The starting design was a 94-residue minibinder that rested its third and fourth helices against a largely helical surface of chorismate mutase from Acholeplasmataceae. All structures and binding outcomes described here were computed, not measured.

Target sequence: MSELKEIRKEIEIVDEELVKLFNKRMELVSQLNKEKVVDEKREEELIHKNLLLVNEEFVPYYCDFYNNLFSLSRQYQAKKKGL

Starting binder sequence: SEEELKKRVEKLAKELLEEGMKHGGDQKKIKEFLEKKLDVNDPDYVLSLFKLIPVLSPMFQEKMKQGDIKRADTLHNGMKVALRLAKKKIAEDN

Structure prediction before any mutation:
Amino acid sequence: MSELKEIRKEIEIVDEELVKLFNKRMELVSQLNKEKVVDEKREEELIHKNLLLVNEEFVPYYCDFYNNLFSLSRQYQAKKKGL
Amino acid sequence: SEEELKKRVEKLAKELLEEGMKHGGDQKKIKEFLEKKLDVNDPDYVLSLFKLIPVLSPMFQEKMKQGDIKRADTLHNGMKVALRLAKKKIAEDN
């Protein structure tokens, strides 16, 4: 019982770091000067490169996570360009 | 070509699920299946395994939504085995 409370505290600490990294990534993506917002080859290369870092137990969730992150990044870039 | 590789990987993903289900999703059997289907000396061996994982992932998500846990587990095990084989080949080549 008490261990669940400690685990939740640790998750909150991790989530704070995730938010900081998310903000940084979105800021960097907004600096990309591309005529075309979608770069499927680049996105595939990132998925492959970072697969080597993923705990195999989490692989299916990692793929979905990264695809959603790409989708959100594309939406933001399009909004910034008035598309 | 890139398009031909994509089609072969998509077919391989379907075959992996079918074969894996015959053996209860056993990782050793999935490994043997992939080792039969992919030639370790093919220059696209690692790339095929990397492309396979993102194809299996949406299949896994679909089976989870349907409540088909046995197929979801088989697909998950397929992704684990594919990643292990890719890592092994990369390590051997270095």

The binder's third helix ran from the target's Glu44, past His48, Leu51 and Leu52, to Pro60, Tyr61 and Cys63. Its fourth helix shared the leucines and proline, covered target Val59, and formed salt bridges with target Glu56 and Glu57.

In trial 1, the binder with Phe60→Met was predicted to bind less avidly than the starting design. Binder Phe60, on the third helix, had lain against target Pro60 and Tyr61, whereas methionine reached only the proline. The aromatic ring probably covered this pair better than a narrow, flexible chain could.

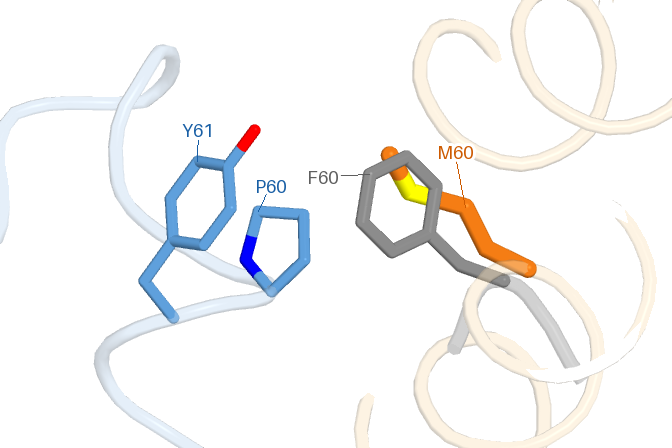
Binder Phe60→Met beside target Pro60 and Tyr61, with the old side chain in gray, the new one in orange and target residues in blue. Throughout, dashed lines are the polar contacts of just the one model drawn; the text follows the consensus of the predictions, so the two can differ.

In trial 2, the modelled interface after Phe50→Thr was less stable than that of the starting design. Binder Phe50, also on the third helix, had spanned target His48, Leu51 and Leu52. The variant could not be placed reliably, but a small polar side chain would presumably leave much of that patch uncovered.

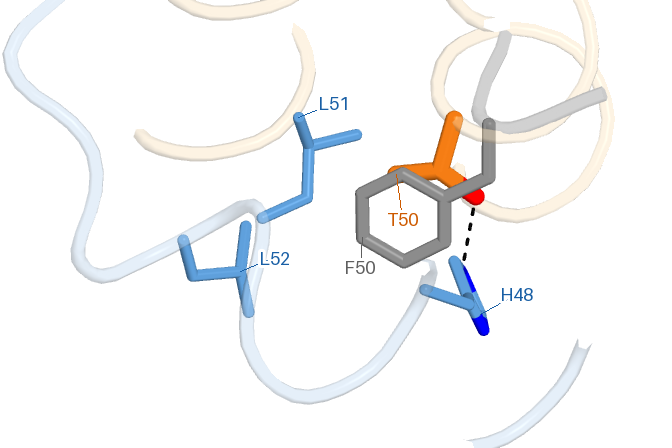
Binder Phe50→Thr with target His48, Leu51 and Leu52.

In trial 3, the binder carrying Ile53→Trp and Lys80→Glu showed a large loss of predicted affinity relative to the starting design. Third-helix Ile53 had touched target Leu51, and fourth-helix Lys80 had paired with target Glu57 while leaning on Glu56. No dependable binding arrangement emerged. Crowding by tryptophan and repulsion between glutamates were both plausible, but their effects could not be separated.

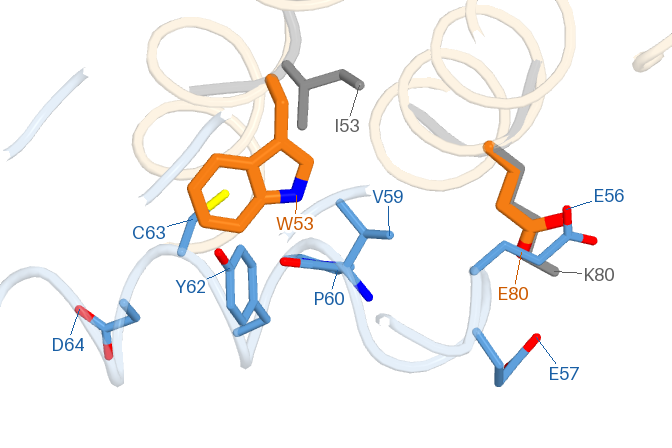
Binder Ile53→Trp and Lys80→Glu, overlaid on the earlier design's pose, near target Glu56, Glu57, Val59 and Cys63.

Trial 4, Ile53→Glu, amounted to a predicted setback from the starting design. Glutamate still met target Leu51 and also reached Val59, while binder Ser57 lost its packing against target Cys63. Placing a carboxylate among nonpolar side chains probably cost more in lost hydration than the added contact returned.

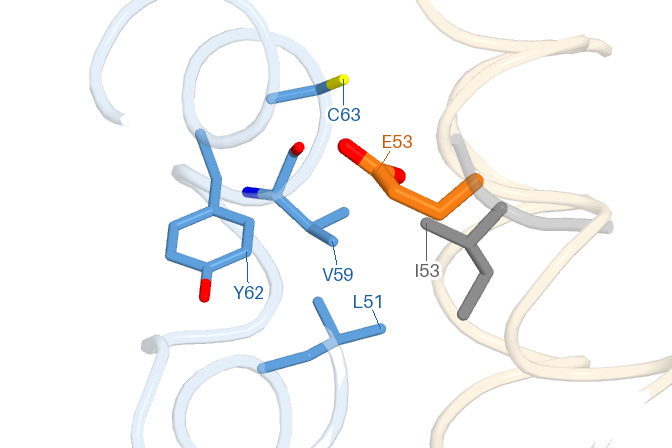
Binder Ile53→Glu among target Leu51, Val59, Tyr62 and Cys63.

Following Ser57→Tyr and Arg84→Val in trial 5, the computed complex was far less stable than the starting one. Third-helix Ser57 had hydrogen-bonded to the backbone of target Pro60 and touched Cys63, while fourth-helix Arg84 had formed a salt bridge with target Glu56. The variant's position was uncertain. Tyrosine may have been too bulky, and valine could not retain the charge pair, but neither mutation was tested alone.

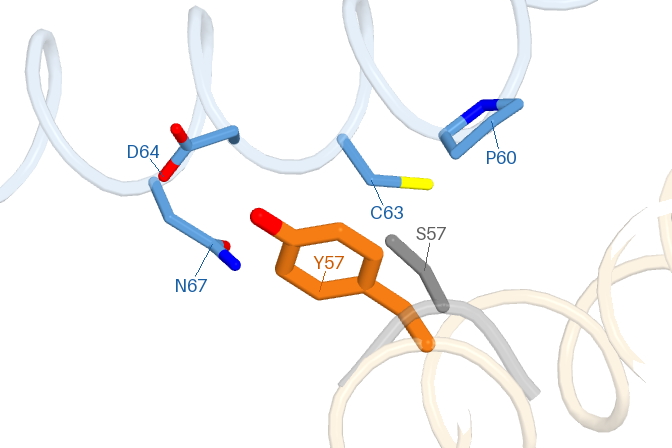
Binder Ser57→Tyr near target Pro60, Cys63, Asp64 and Asn67.

Next to the starting design, the Pro54→Asp variant of trial 6 was predicted to bind better. Binder Pro54, in the third helix, had only grazed target Ile47 and Cys63; aspartate settled against target His48 and hydrogen-bonded to it. This apparently outweighed both its proximity to the like-charged target Glu44 and the loss of binder Ser57's hydrogen bond. Removing a proline may also have suited the helix. Asp54 was carried forward.

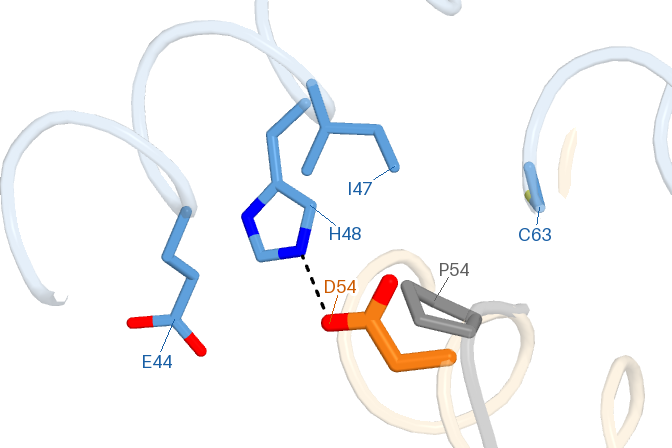
Binder Pro54→Asp with target Glu44, Ile47, His48 and Cys63.

In trial 7, the binder with Phe50→Arg was expected to bind far less avidly than the best design so far. Arginine kept the contact with target His48 but gave up Leu51 and Leu52. As with threonine, the likely explanation was that a polar side chain substituted poorly for a phenyl ring against leucines.

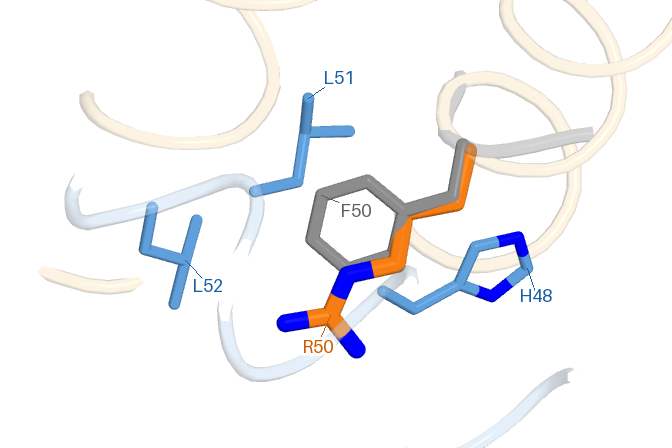
Binder Phe50→Arg beside target His48, Leu51 and Leu52.

In trial 8, the modelled interface after Phe50→Thr and Lys51→His was much less stable than that of the best design so far. Threonine hydrogen-bonded to target His48 and touched Leu51, but missed Leu52. Next along the third helix, histidine traded lysine's salt bridge with target Glu44 for packing against His48. Elsewhere, binder Lys6 paired with that glutamate, binder Asp54 no longer sat close to it, and binder Ser57 regained its hydrogen bond. These polar adjustments evidently did not make up for what was removed.

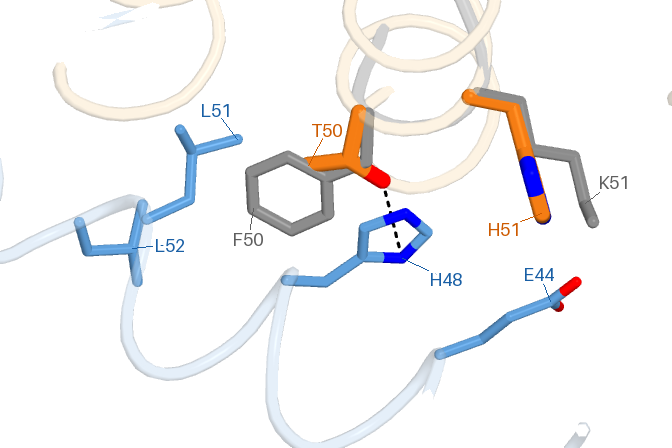
Binder Phe50→Thr and Lys51→His with target Glu44, His48, Leu51 and Leu52.

Compared with the best design so far, the binder carrying Phe50→Leu and Met79→Arg in trial 9 showed a steep drop in predicted affinity. Fourth-helix Met79 had covered target Val59 and Pro60, an unpromising place for a charge, and leucine offered less surface than phenylalanine to the target's His48 and leucines. Without a trustworthy model of the complex, either explanation remained tentative.

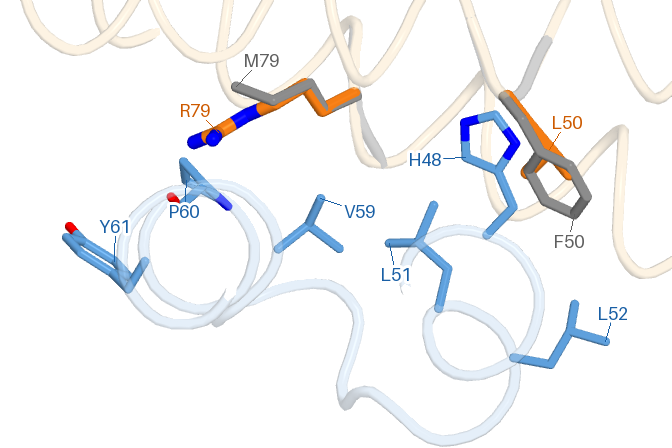
Binder Phe50→Leu and Met79→Arg, overlaid on the earlier design's pose, near target His48, Leu51, Leu52, Val59 and Pro60.

Trial 10, Leu83→Ala, was a large predicted setback from the best design so far. Fourth-helix Leu83 had nestled against target Leu51 and Glu56, whereas alanine scarcely reached Leu51 and Val59. Binder Met79 also lost contact with target Val59. Although binder Lys87 gained a hydrogen bond to the backbone of target Val54, the shortened side chain probably left a costly gap in the nonpolar packing.

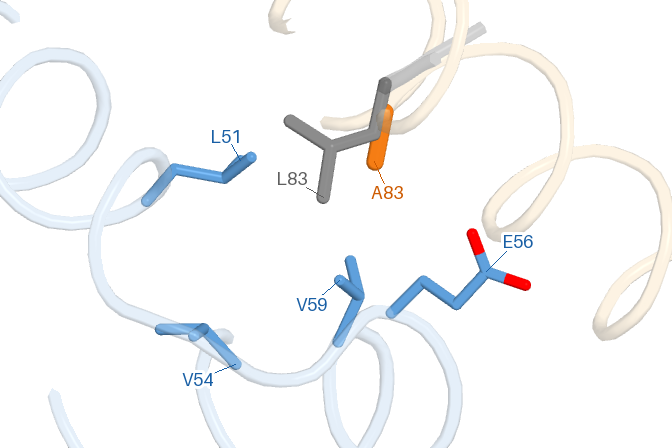
Binder Leu83→Ala among target Leu51, Val54, Glu56 and Val59.

Following Phe50→Leu and Leu83→Asp in trial 11, the computed complex was far less stable than with the best design so far. Both original side chains had touched target Leu51, and the variant had no well-defined placement. The pair plausibly thinned the cover over that leucine while bringing a negative charge near target Glu56, though each mutation's share was unknown.

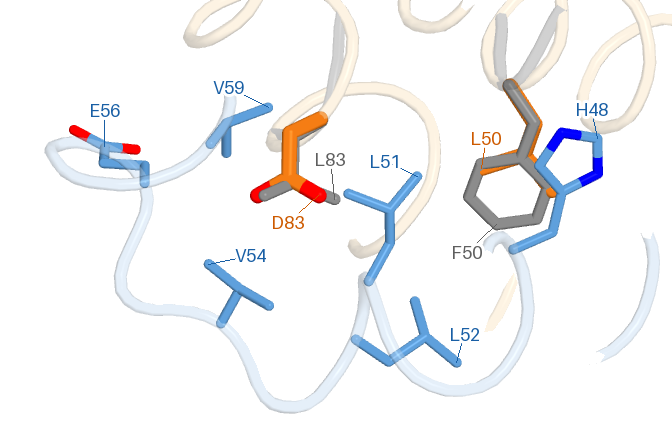
Binder Phe50→Leu and Leu83→Asp, overlaid on the earlier design's pose, near target His48, Leu51, Leu52 and Glu56.

Next to the best design so far, the Met79→Trp variant of trial 12 was predicted to bind much worse. Tryptophan preserved the packing against target Val59 and Pro60 and added a hydrogen bond to the Glu56 backbone, while binder Ser57 gained contact with target Pro60. However, binder His76, a turn away on the fourth helix, lost its hydrogen bond to the backbone of target Glu57 and its packing against Glu57 and Pro60. The large indole appeared to have displaced a useful neighbour.

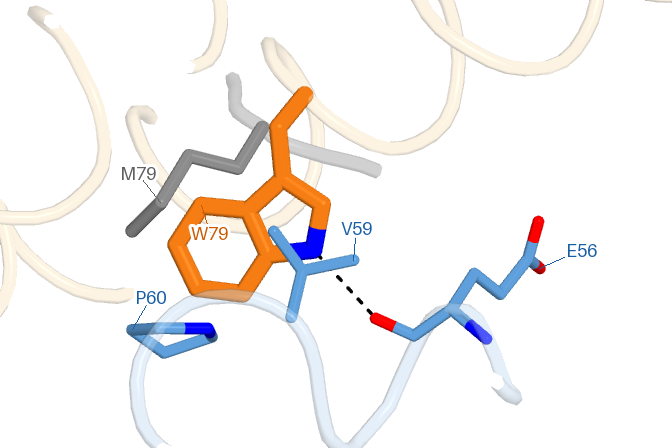
Binder Met79→Trp beside target Glu56, Val59 and Pro60.

In trial 13, the binder with Gln61→Met was expected to bind more avidly than the best design so far. Third-helix Gln61 had merely brushed target Pro60 and Asp64; methionine lay against both and against Tyr61. Binder Ser57 also recovered its hydrogen bond to the target's Pro60 backbone. A nonpolar chain probably suited the proline and tyrosine rings better than an amide did. Met61 was kept alongside Asp54.

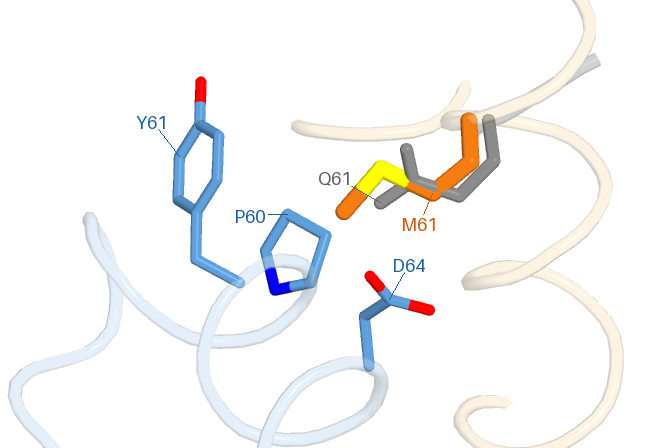
Binder Gln61→Met with target Pro60, Tyr61 and Asp64.

In trial 14, the modelled interface after Lys80→Gln and Leu83→Phe was far less stable than that of the best design so far. Glutamine stayed against target Glu56 but lost the salt bridge and packing with Glu57. Phenylalanine kept leucine's partners and added target Val59, and binder Arg84 gained packing against target Glu56. Yet binder Ile53, Met61 and His76 lost their packing against target Leu51, Pro60 and Glu57, respectively. The missing charge, a wedge effect from the larger ring, or both could have been responsible.

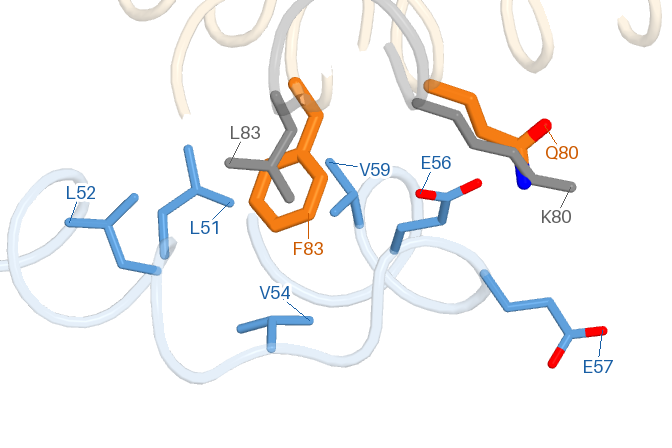
Binder Lys80→Gln and Leu83→Phe near target Leu51, Glu56, Glu57 and Val59.

Compared with the best design so far, the binder carrying Glu2→Asp and Lys51→Arg in trial 15 showed a gain in predicted affinity. Glu2, on the binder's first helix, had sat near target Glu44, while the shorter aspartate made no lasting target contact. Binder Arg51 maintained the salt bridge with that glutamate, although it approached the positive target Lys41. Reduced repulsion between the acids or better pairing by arginine might explain the gain. Both mutations were carried forward without being tested separately.

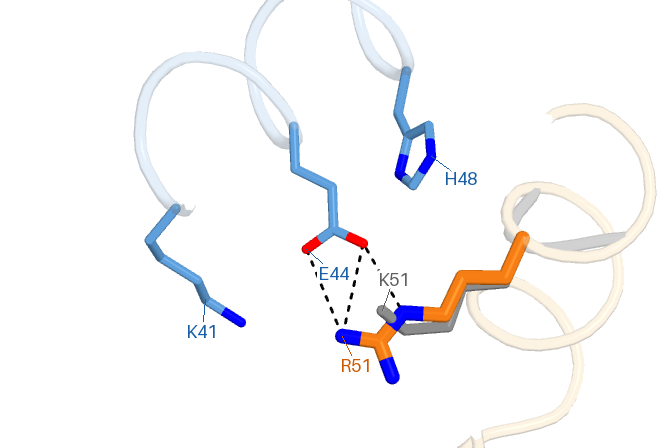
Binder Lys51→Arg beside target Lys41, Glu44 and His48.

Trial 16, Phe50→Tyr with Lys80→Arg, was a predicted step back from the best design so far. Tyrosine retained contact with target His48, Leu51 and Leu52. Arginine still touched target Glu56 and paired with Glu57, though it no longer packed against the latter, and binder His76 gained a hydrogen bond to the target's Glu56 backbone. These small contact changes did not clearly explain the result.

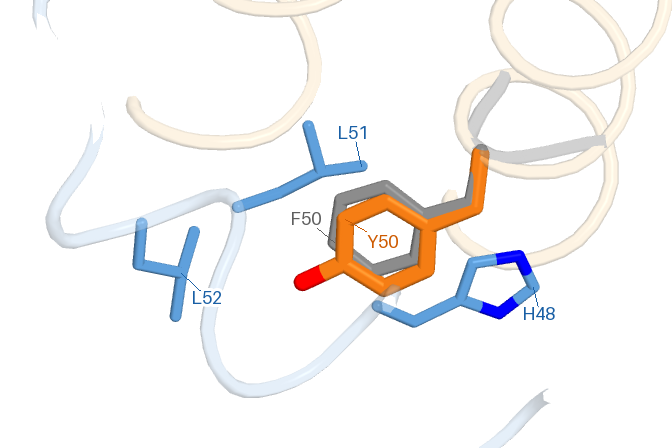
Binder Phe50→Tyr with target His48, Leu51 and Leu52.

Following Met61→Gln and His76→Asn in trial 17, the computed complex was less stable than with the best design so far. The restored glutamine only skimmed target Pro60, Tyr61 and Asp64. Asparagine gave up histidine's hydrogen bond and packing with target Glu57 and hardly reached Pro60. Trial 13 suggested that the reversion contributed, while the effect of Asn76 alone remained unknown.

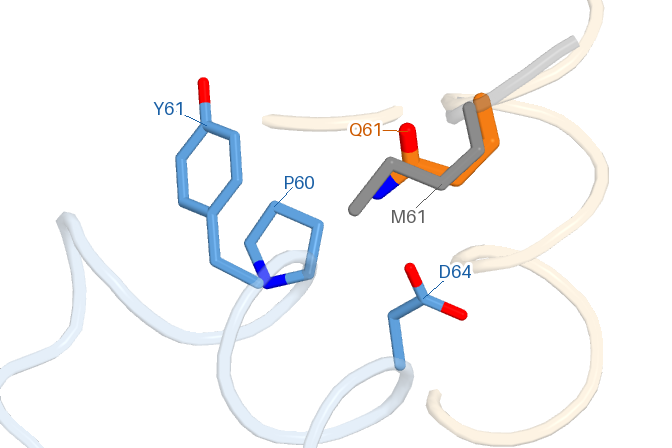
Binder Met61→Gln beside target Pro60, Tyr61 and Asp64.

The best design overall came from trial 15 and carried Glu2→Asp, Lys51→Arg, Pro54→Asp and Gln61→Met. It was predicted to bind far better than the starting design, and its interface was modelled with confidence.

Final binder sequence: SDEELKKRVEKLAKELLEEGMKHGGDQKKIKEFLEKKLDVNDPDYVLSLFRLIDVLSPMFMEKMKQGDIKRADTLHNGMKVALRLAKKKIAEDN

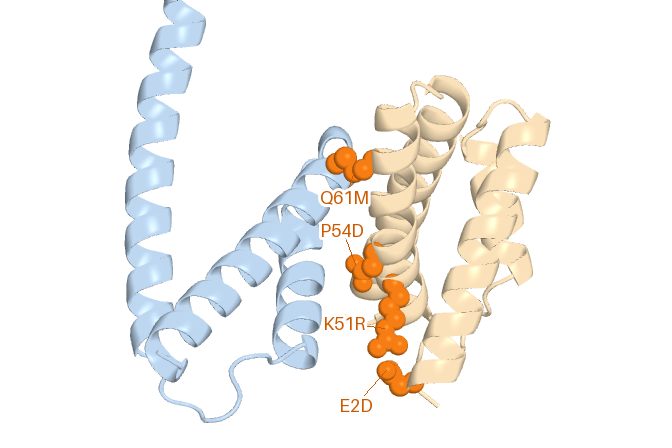
The whole final complex, with the target in pale blue, the binder in pale orange and side chains that differ from the start as orange spheres.

The predictions favored a closely fitted nonpolar face over the target's Leu51, Leu52, Val59, Pro60 and Tyr61. On the binder, this meant phenylalanine at positions 50 and 60 and medium-sized hydrophobic side chains at Ile53, Met61, Met79 and Leu83. Around them, the favored design used Asp54 to hydrogen-bond to target His48, and Ser57 and His76 to engage the target's backbone. Binder Arg51, Lys80 and Arg84 supplied positive partners for target Glu44, Glu56 and Glu57, while the short binder Asp2 stayed clear of the target. Among these polar positions, only 54 was changed alone, so the other preferences were less certain.

The predictions argued against placing charge at binder positions 50 or 53, shrinking the side chains at 50, 60 or 83, or putting tryptophan's bulk at 79. Paired mutations also cautioned against large rings at 53, 57 or 83 and against removing the positive charges facing the target's glutamates. The favored route was to engage underused positions with suitable chemistry while leaving the existing nonpolar packing intact.